User: The target is an actinomycete deazaflavin-dependent oxidoreductase of the nitroreductase family.

Target sequence: MTDSSFRPERTYRPSRWRHIENVAMSTFTRAGLVPHSYLLATRGRRTGKIRRNPVLVVDLHGKRWLVAPYGSVGWVHNARAAGDVELSRRRDTRRYSIREVSAEEAGPVLRRYIELASATRRYFEASRNDPVERFVAEAGHHPVFELLPPT

Starting nanobody, numbered sequentially along the chain: QVQLVESGGGLVQAGGSLRLSCAASERISSFFSMGWFRQAPGKEREFVAAIVVRTGSTDYADSVKGRFTISRDNNKNTISLQMNSLKPEDTAVYYCAAKNFWGFPGPSDDYAHWGQGTQVTVSS

Folding the sequences together gives this model.
């Protein structure tokens, strides 16, 4: 079901390598070297600690959007609980309020997303050449948020 | 669709060497990191070595450190694993894997693309 889209987490990577990867990705993202990518900061809903991870920001119809291609993972839960997030790129850090969108609104965003984040295509049943309705049908598996000015 | 194809496996006597290669169907610079994993019969797949493609930063499983060297060749769209001082314990199917910039962090630690594997057998 949710686990069927991906391999189990038995593939061990040493914590040292995981750390090296995280530092490198955060550095590239902060430097603006990864197109459309930002470093997302969310507050851990259980711990209160700030968690950071790269995300792709979609620009569509004059609005900006976050997409969770893998479903309701850790940052999604944190973002829902807080109602806002921070995004950083090229030493520019900004806070945004968020609104989780309906399936109908998410569809076009999801189709645009897989054009930009082609490596995530395997997590979608629809392909980029399919009509938006196919993405609407699976929007429940891929939360989408609109980025709004802070309140 | 990204394809990764391993080659260079085979049978070798203990103490010998092999060089594995992994060819990618697109420029490896489009990946964030690539690596080698291995799986012996009846065992869990385990990490062997990995490289951050753009910086060349590497890490190795402790069991292979000093014996194995991962390298990249952006011109040939390959990564390689030089395996020296091979031991029977190194016998396994070796898989090439790649992690993209997008979808990182995915469902924690997951590589998006995997090869079909190449058999390495080290006889005593």
């Amino acid at each position: 079901m949710t686990d069927s889209s991906f391999r189990p987490e038995r593939t061990y990577r040493p914590s040292r390598w995981r750390h090296i990867e995280n530092v490198a990705m955060s550095t590239f993202t902060r430097a603006g070297l990864v197109p459309h990518s930002y470093l997302l900061a969310t507050r851990g809903r259980r711990t209160g600690k700030i968690r950071r991870n790269p995300v792709l920001v979609v620009d569509l119809h004059g609005k900006r959007w976050l997409v969770a291609p893998y479903g309701s993972v850790g940052w999604v839960h944190n973002a829902r609980a807080a109602g806002d997030v921070e995004l950083s790129r090229r030493r520019d850090t900004r806070r945004y309020s968020i609104r989780e969108v309906s399936a109908e609104e998410a569809g076009p965003v999801l189709r645009r997303y897989i054009e930009l984040a082609s490596a995530t295509r395997r997590y979608f049943e629809a392909s980029r050449n399919d009509p938006v309705e196919r993405f609407v049908a699976e929007a429940g598996h891929h939360p989408v948020f609109e980025l709004l000015p802070p309140t | 669709q990204v394809q990764l194809v391993e080659s260079g496996g085979g049978l070798v006597q203990a103490g010998g060497s092999l060089r594995l290669s992994c060819a990618a169907s697109e420029r490896i610079s489009s990946f964030f990191s690539m690596g080698w994993f291995r799986q012996a019969p009846g065992k869990e797949r385990e990490f062997v070595a990995a490289i951050v493609v753009r910086t060349g930063s590497t890490d190795y499983a402790d069991s292979v450190k000093g014996r194995f060297t991962i390298s990249r060749d952006n011109n040939k769209n390959t990564i390689s694993l030089q395996m020296n001082s091979l031991k029977p314990e190194d016998t396994a199917v070796y898989y090439c894997a790649a992690k993209n910039f997008w979808g990182f962090p995915g469902p924690s630690d997951d590589y998006a693309h995997w090869g079909q594997g190449t058999q390495v057998t080290v006889s005593s």

Expert: All structures and binding effects here are computational predictions, not experimental measurements.

User: Describe the change in predicted affinity resulting from S108G in CDR3.

Expert: Predicted affinity rises, making this variant the running best. The serine has no steady target contact, whereas the glycine's backbone hydrogen-bonds to target Y123. The pose shifts, and binder N100 leaves target A119. Glycine's flexibility may let the loop settle more comfortably.

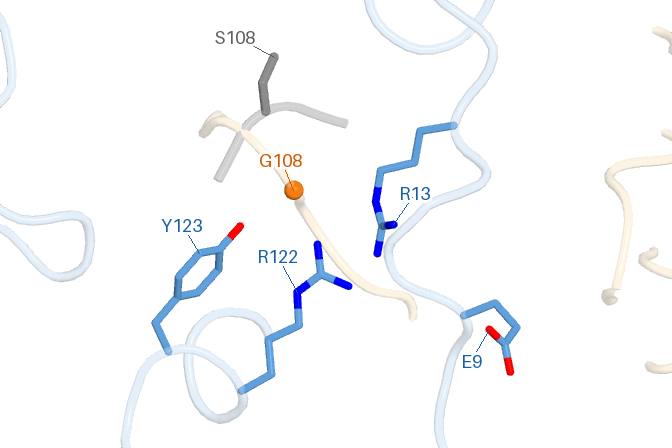
S108G near target R122 and Y123, with the old side chain gray, the new residue orange and target residues blue. Dashes in these pictures mark polar contacts in a single prediction; only those that persist from model to model count as bonds in the text.

User: Compared with the running best, does S33Y+D59N+G106L+G108D improve binding?

Expert: No, predicted binding declines sharply, and no reliable pose emerges. In the running best, CDR1's S33 hydrogen-bonds to target E21, and CDR2's D59 forms a salt bridge with target R16. The variant removes that small side chain and that charge while replacing both glycines in CDR3, so no single mutation can be blamed.

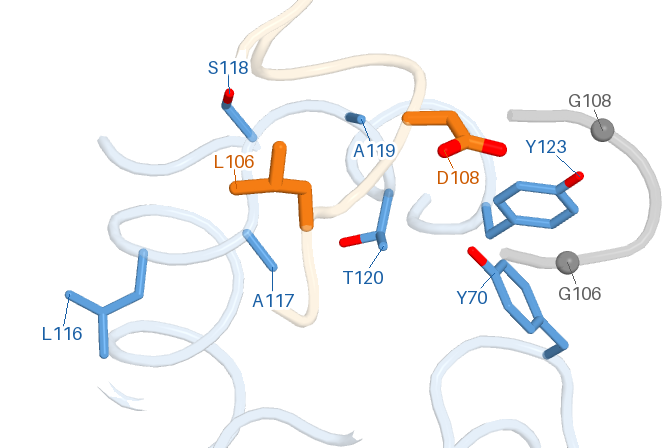
G108D and G106L laid onto the earlier pose, near target Y70, A119 and Y123.

User: Say what W102P in CDR3 does to the interaction with the target.

Expert: It loosens the predicted interaction, leaving the binder's placement uncertain. The tryptophan lies against target P35, H36 and L116. Proline is smaller and constrains the backbone, which this version of the loop may not accommodate.

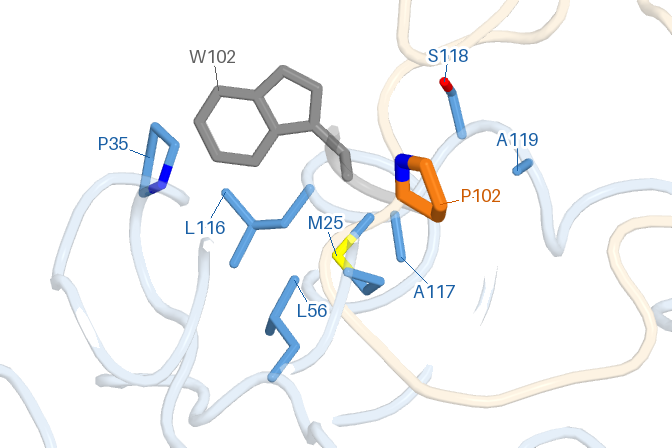
W102P near target P35, L116 and A117.

User: How does predicted affinity change with T55I+D59E+G103H?

Expert: It rises, and this becomes the running best. In CDR2, I55 rests on target F28 as the threonine does, and E59 keeps the salt bridge to target R16 but loses contact with I20. In CDR3, G103 only grazes target M25, while H103 hydrogen-bonds to target S37, pairs backbones with V55 and packs against L56 and A117. That filled space is a plausible source of the gain, though the histidine is not tested alone.

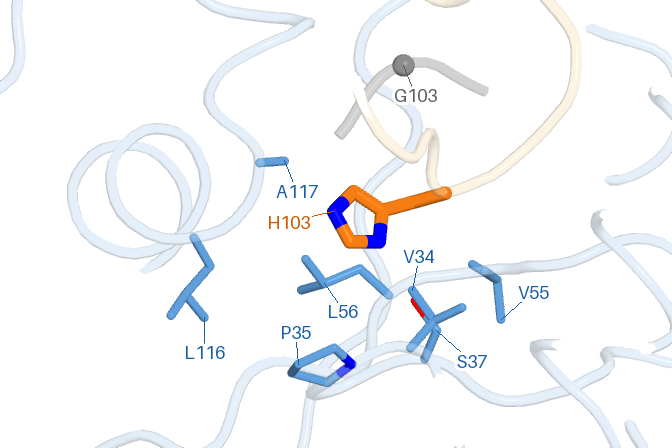
G103H, with the old binder laid onto the new pose, near target S37, V55, L56 and A117.

User: Does V52Y+E59D+F101L bind better than the running best?

Expert: No, predicted binding is far weaker, with no dependable pose. Binder V52 nestles among target W17, A24 and F28, where tyrosine may be too large. Leucine removes the binder's F101 ring from target M25, F28 and V34. E59D merely restores the starting aspartate, so the other mutations are likelier causes.

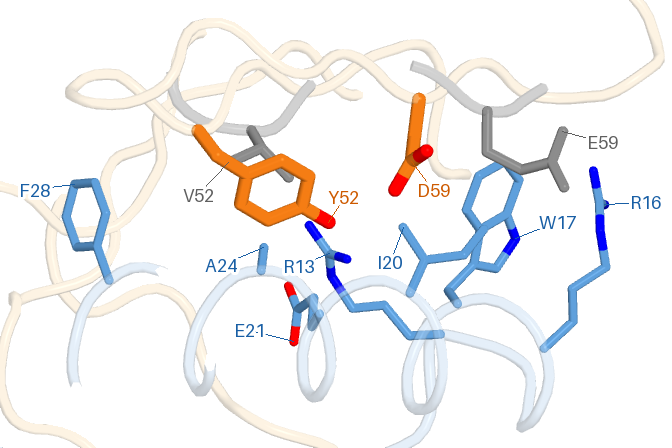
V52Y and E59D near target R16, W17, A24 and F28.

User: What does F104K in CDR3 do to the interaction?

Expert: It greatly loosens the predicted interaction, and the complex cannot be modelled with confidence. The phenylalanine packs against target V55, P69 and Y70. This largely nonpolar patch probably offers a lysine little compensation for burying its charge.

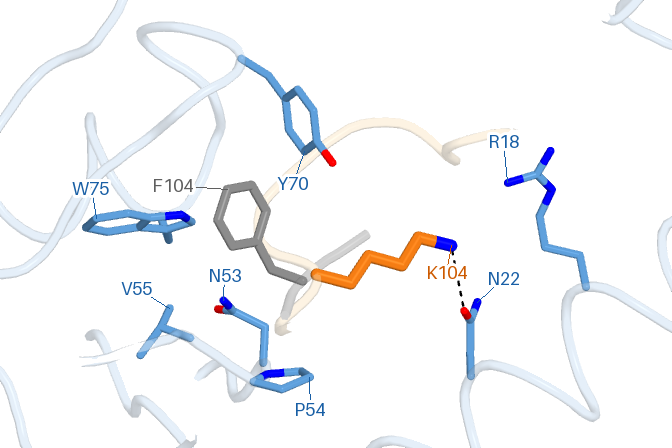
F104K near target P54, V55 and Y70.

User: Describe the effect of A112N in CDR3 on predicted affinity.

Expert: Predicted affinity holds about steady, so the running best stays. The alanine has no lasting contact, and the asparagine just brushes target A119. Binder D110 and Y111 gain hydrogen bonds to target T11 and E21, respectively, while binder F47 leaves target Y12, with no clear net benefit.

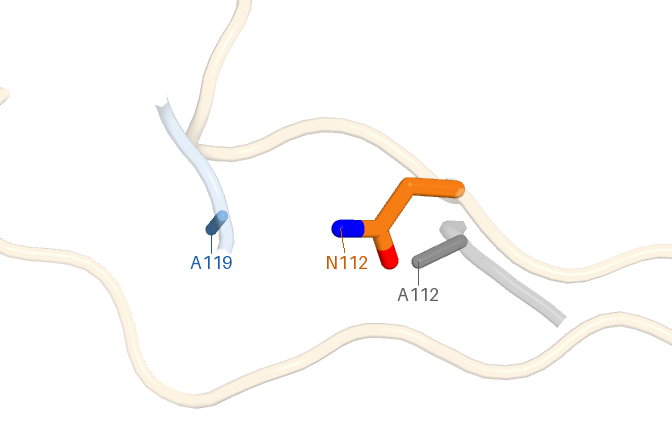
A112N beside target A119.

User: Does F32N+S33I+I51G improve on the running best?

Expert: No, predicted binding drops steeply, and no trustworthy pose is found. CDR1's F32 covers target E21, A24, M25 and F28, a helical surface that asparagine would probably fill poorly. Isoleucine cannot make the serine's hydrogen bond to target E21. CDR2's I51 hardly meets the target, but glycine there could destabilize the nanobody. Their separate effects are unresolved.

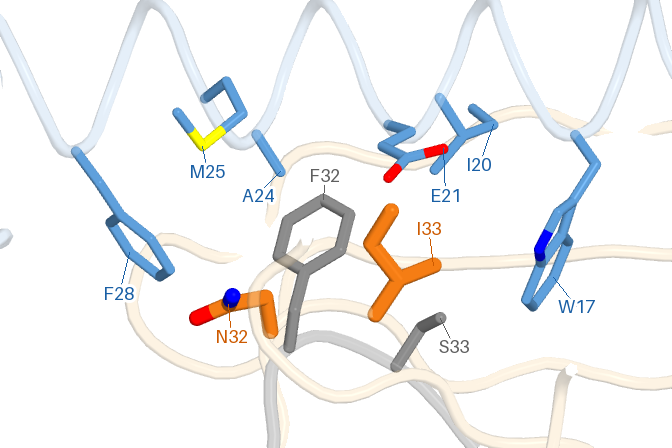
F32N and S33I near target E21, A24, M25 and F28.

User: Say what F32V+R54V+W102M+F104Y does to the interaction.

Expert: It loosens the predicted interaction considerably, and the pose shifts. Binder V32 keeps target E21 and M25 but misses A24 and F28, although binder V54 packs on F28, which the arginine only skims. Binder M102 trades target N22, M25 and P54 for A117, and binder Y104 loses the patch at target V55 and Y70. Framework F47 also leaves target P14 and W17. The cumulative loss of aromatic packing may explain the fall.

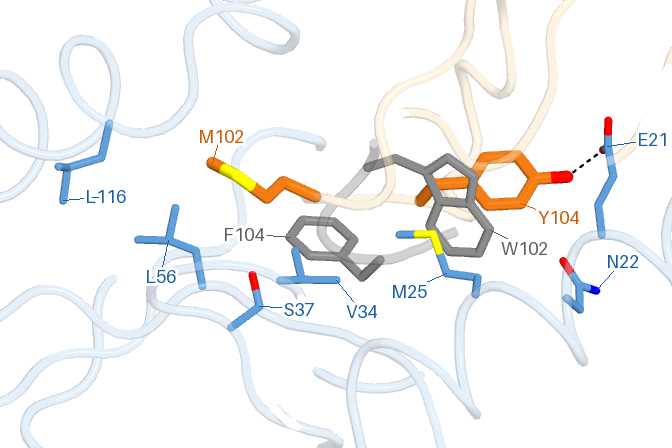
F104Y and W102M near target N22, M25 and L56.

User: What happens to predicted affinity with A50I in CDR2?

Expert: It falls substantially. The alanine touches target W17, and isoleucine reaches I20 and E21 as well. But the pose shifts: binder E59 stops packing against target R16, and binder W102 leaves target N22 and P54. The extra bulk seems to act as a wedge, so more local contact need not mean a better fit.

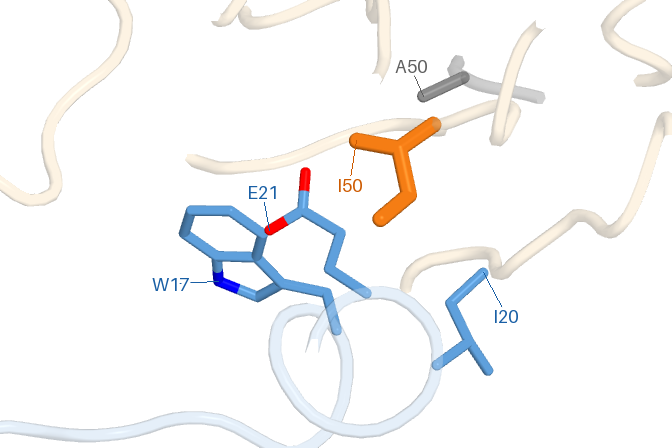
A50I against target W17, I20 and E21.

User: Is binding improved over the running best with S33K?

Expert: No, predicted binding declines severely, without a credible pose. Lysine might seem a natural partner for target E21, but the binder's serine already hydrogen-bonds to it, and binder K99 supplies a salt bridge. Space is probably tight, which also fits the poor showing of the variants carrying tyrosine or isoleucine here.

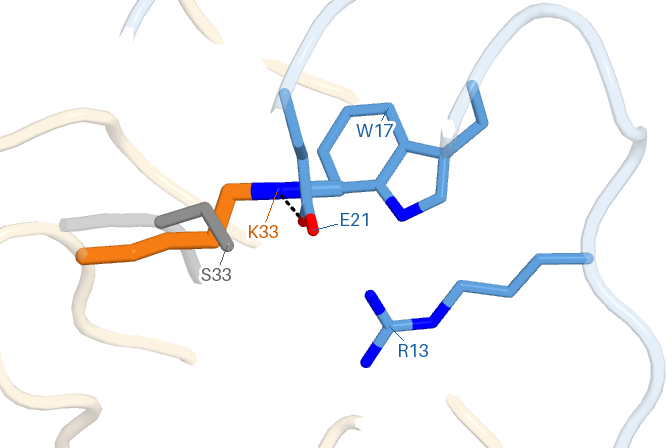
S33K near target R13, W17 and E21.

User: What does V52T do to the interaction?

Expert: It loosens the predicted interaction greatly. The binder's valine contacts target W17, A24 and F28, while threonine keeps only W17. A new salt bridge from binder D109 to target R13 does not make up for it. Because the two side chains are similar in shape, the likely problem is a hydroxyl in a hydrophobic niche.

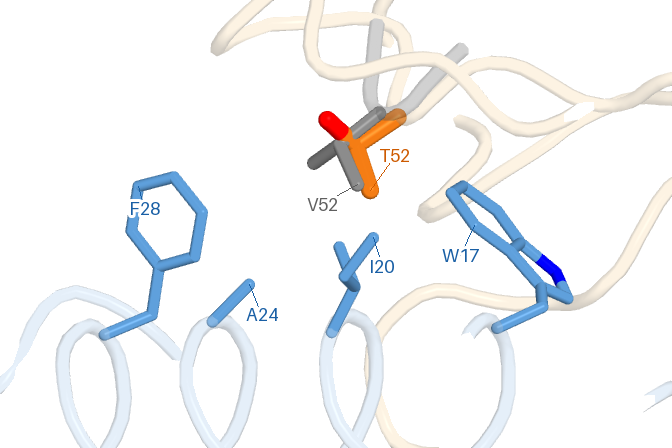
V52T among target W17, A24 and F28.

User: Describe the change in predicted affinity from H103Y+P105F+G108S.

Expert: Predicted affinity falls. Binder Y103 loses the histidine's hydrogen bonds to target S37 and V55 and only grazes R18 and M25. Binder F105 keeps the proline's contacts with target N53 and P54 and adds N22. Binder S108 touches target P8 but lacks the glycine's backbone bond, which in the running best goes to target Y70. The lost hydrogen bonds may outweigh the added packing.

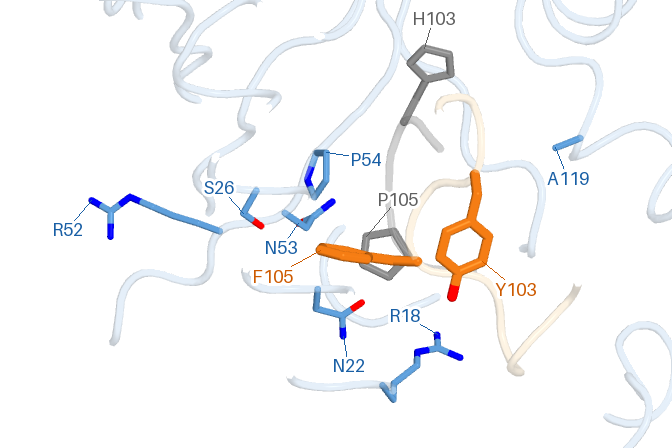
H103Y and P105F, with the old binder laid onto the new pose, near target R18, N22, N53 and P54.

User: Compared with the running best, does T58D+F101Y+W102P+A112N bind better?

Expert: Yes, predicted binding improves greatly, and this is the new running best. Binder D58, like the threonine, scarcely touches the target, and Y101 keeps the phenylalanine's contacts with target M25, F28 and V34. Binder P102 gives up target N22, M25 and P54 for A117. Binder N112 now hydrogen-bonds to the backbone of target A119, and binder N100 to target S118, though binder H103 loses its bond to target S37.

Alone, W102P is unfavorable in an earlier background and A112N is neutral. Their effects may depend on the surrounding loop, but no single mutation can take the credit.

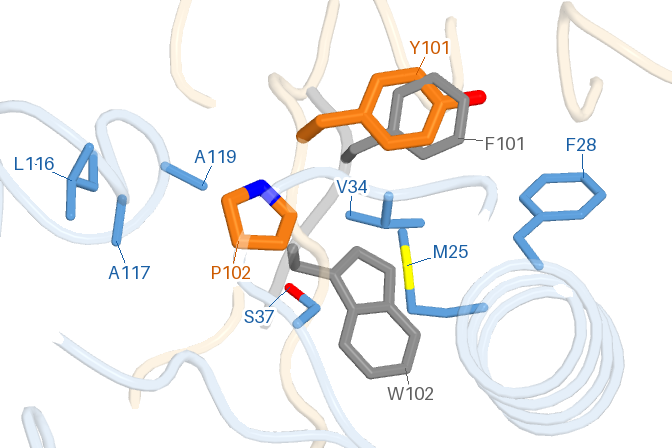
W102P and F101Y near target M25, F28, V34 and A117.

User: Say what K99H in CDR3 does to the interaction.

Expert: It loosens the predicted interaction drastically, leaving no convincing pose. The lysine forms a salt bridge with target E21, despite lying near the positively charged target R13. Histidine is shorter and mostly neutral, so it probably cannot sustain that pairing.

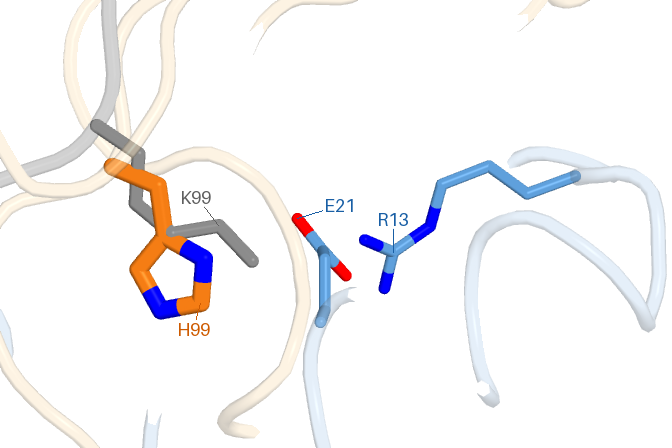
K99H near target R13 and E21.

User: Which design is best overall, and what does this target want from a binder?

Expert: The best carries T55I+T58D+D59E+F101Y+W102P+G103H+S108G+A112N. It has a confidently modelled interface and far better predicted binding than the start.

Final sequence: QVQLVESGGGLVQAGGSLRLSCAASERISSFFSMGWFRQAPGKEREFVAAIVVRIGSDEYADSVKGRFTISRDNNKNTISLQMNSLKPEDTAVYYCAAKNYPHFPGPGDDYNHWGQGTQVTVSS

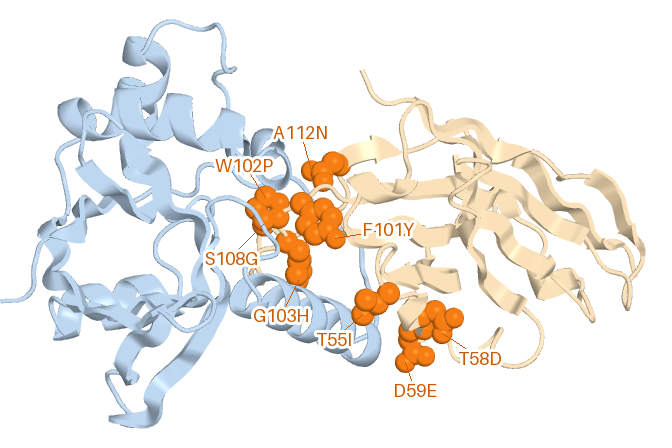
The whole final complex, with the target pale blue, the binder pale orange and side chains that differ from the start as orange spheres.

The predictions favor close nonpolar packing along the target helix bearing W17, A24, M25 and F28. The binder provides it with aromatic rings at 32 and 101, a small alanine at 50 and valine at 52. Binder F104 covers another patch around target V55 and Y70.

They also favor matched polar partners: binder S33 and K99 for target E21, and an acidic side chain at binder 59 for target R16. In the final model, binder D109 and D110 pair with target R13 and R122, and N100 and N112 hydrogen-bond to target S118 and A119. Glycine suits binder 108, while H103 and P102 are supported only in combination with other mutations.

The predictions argue against added bulk at binder 33 or 50, a polar group at 52, a positive charge at 104, and histidine in place of the lysine at 99.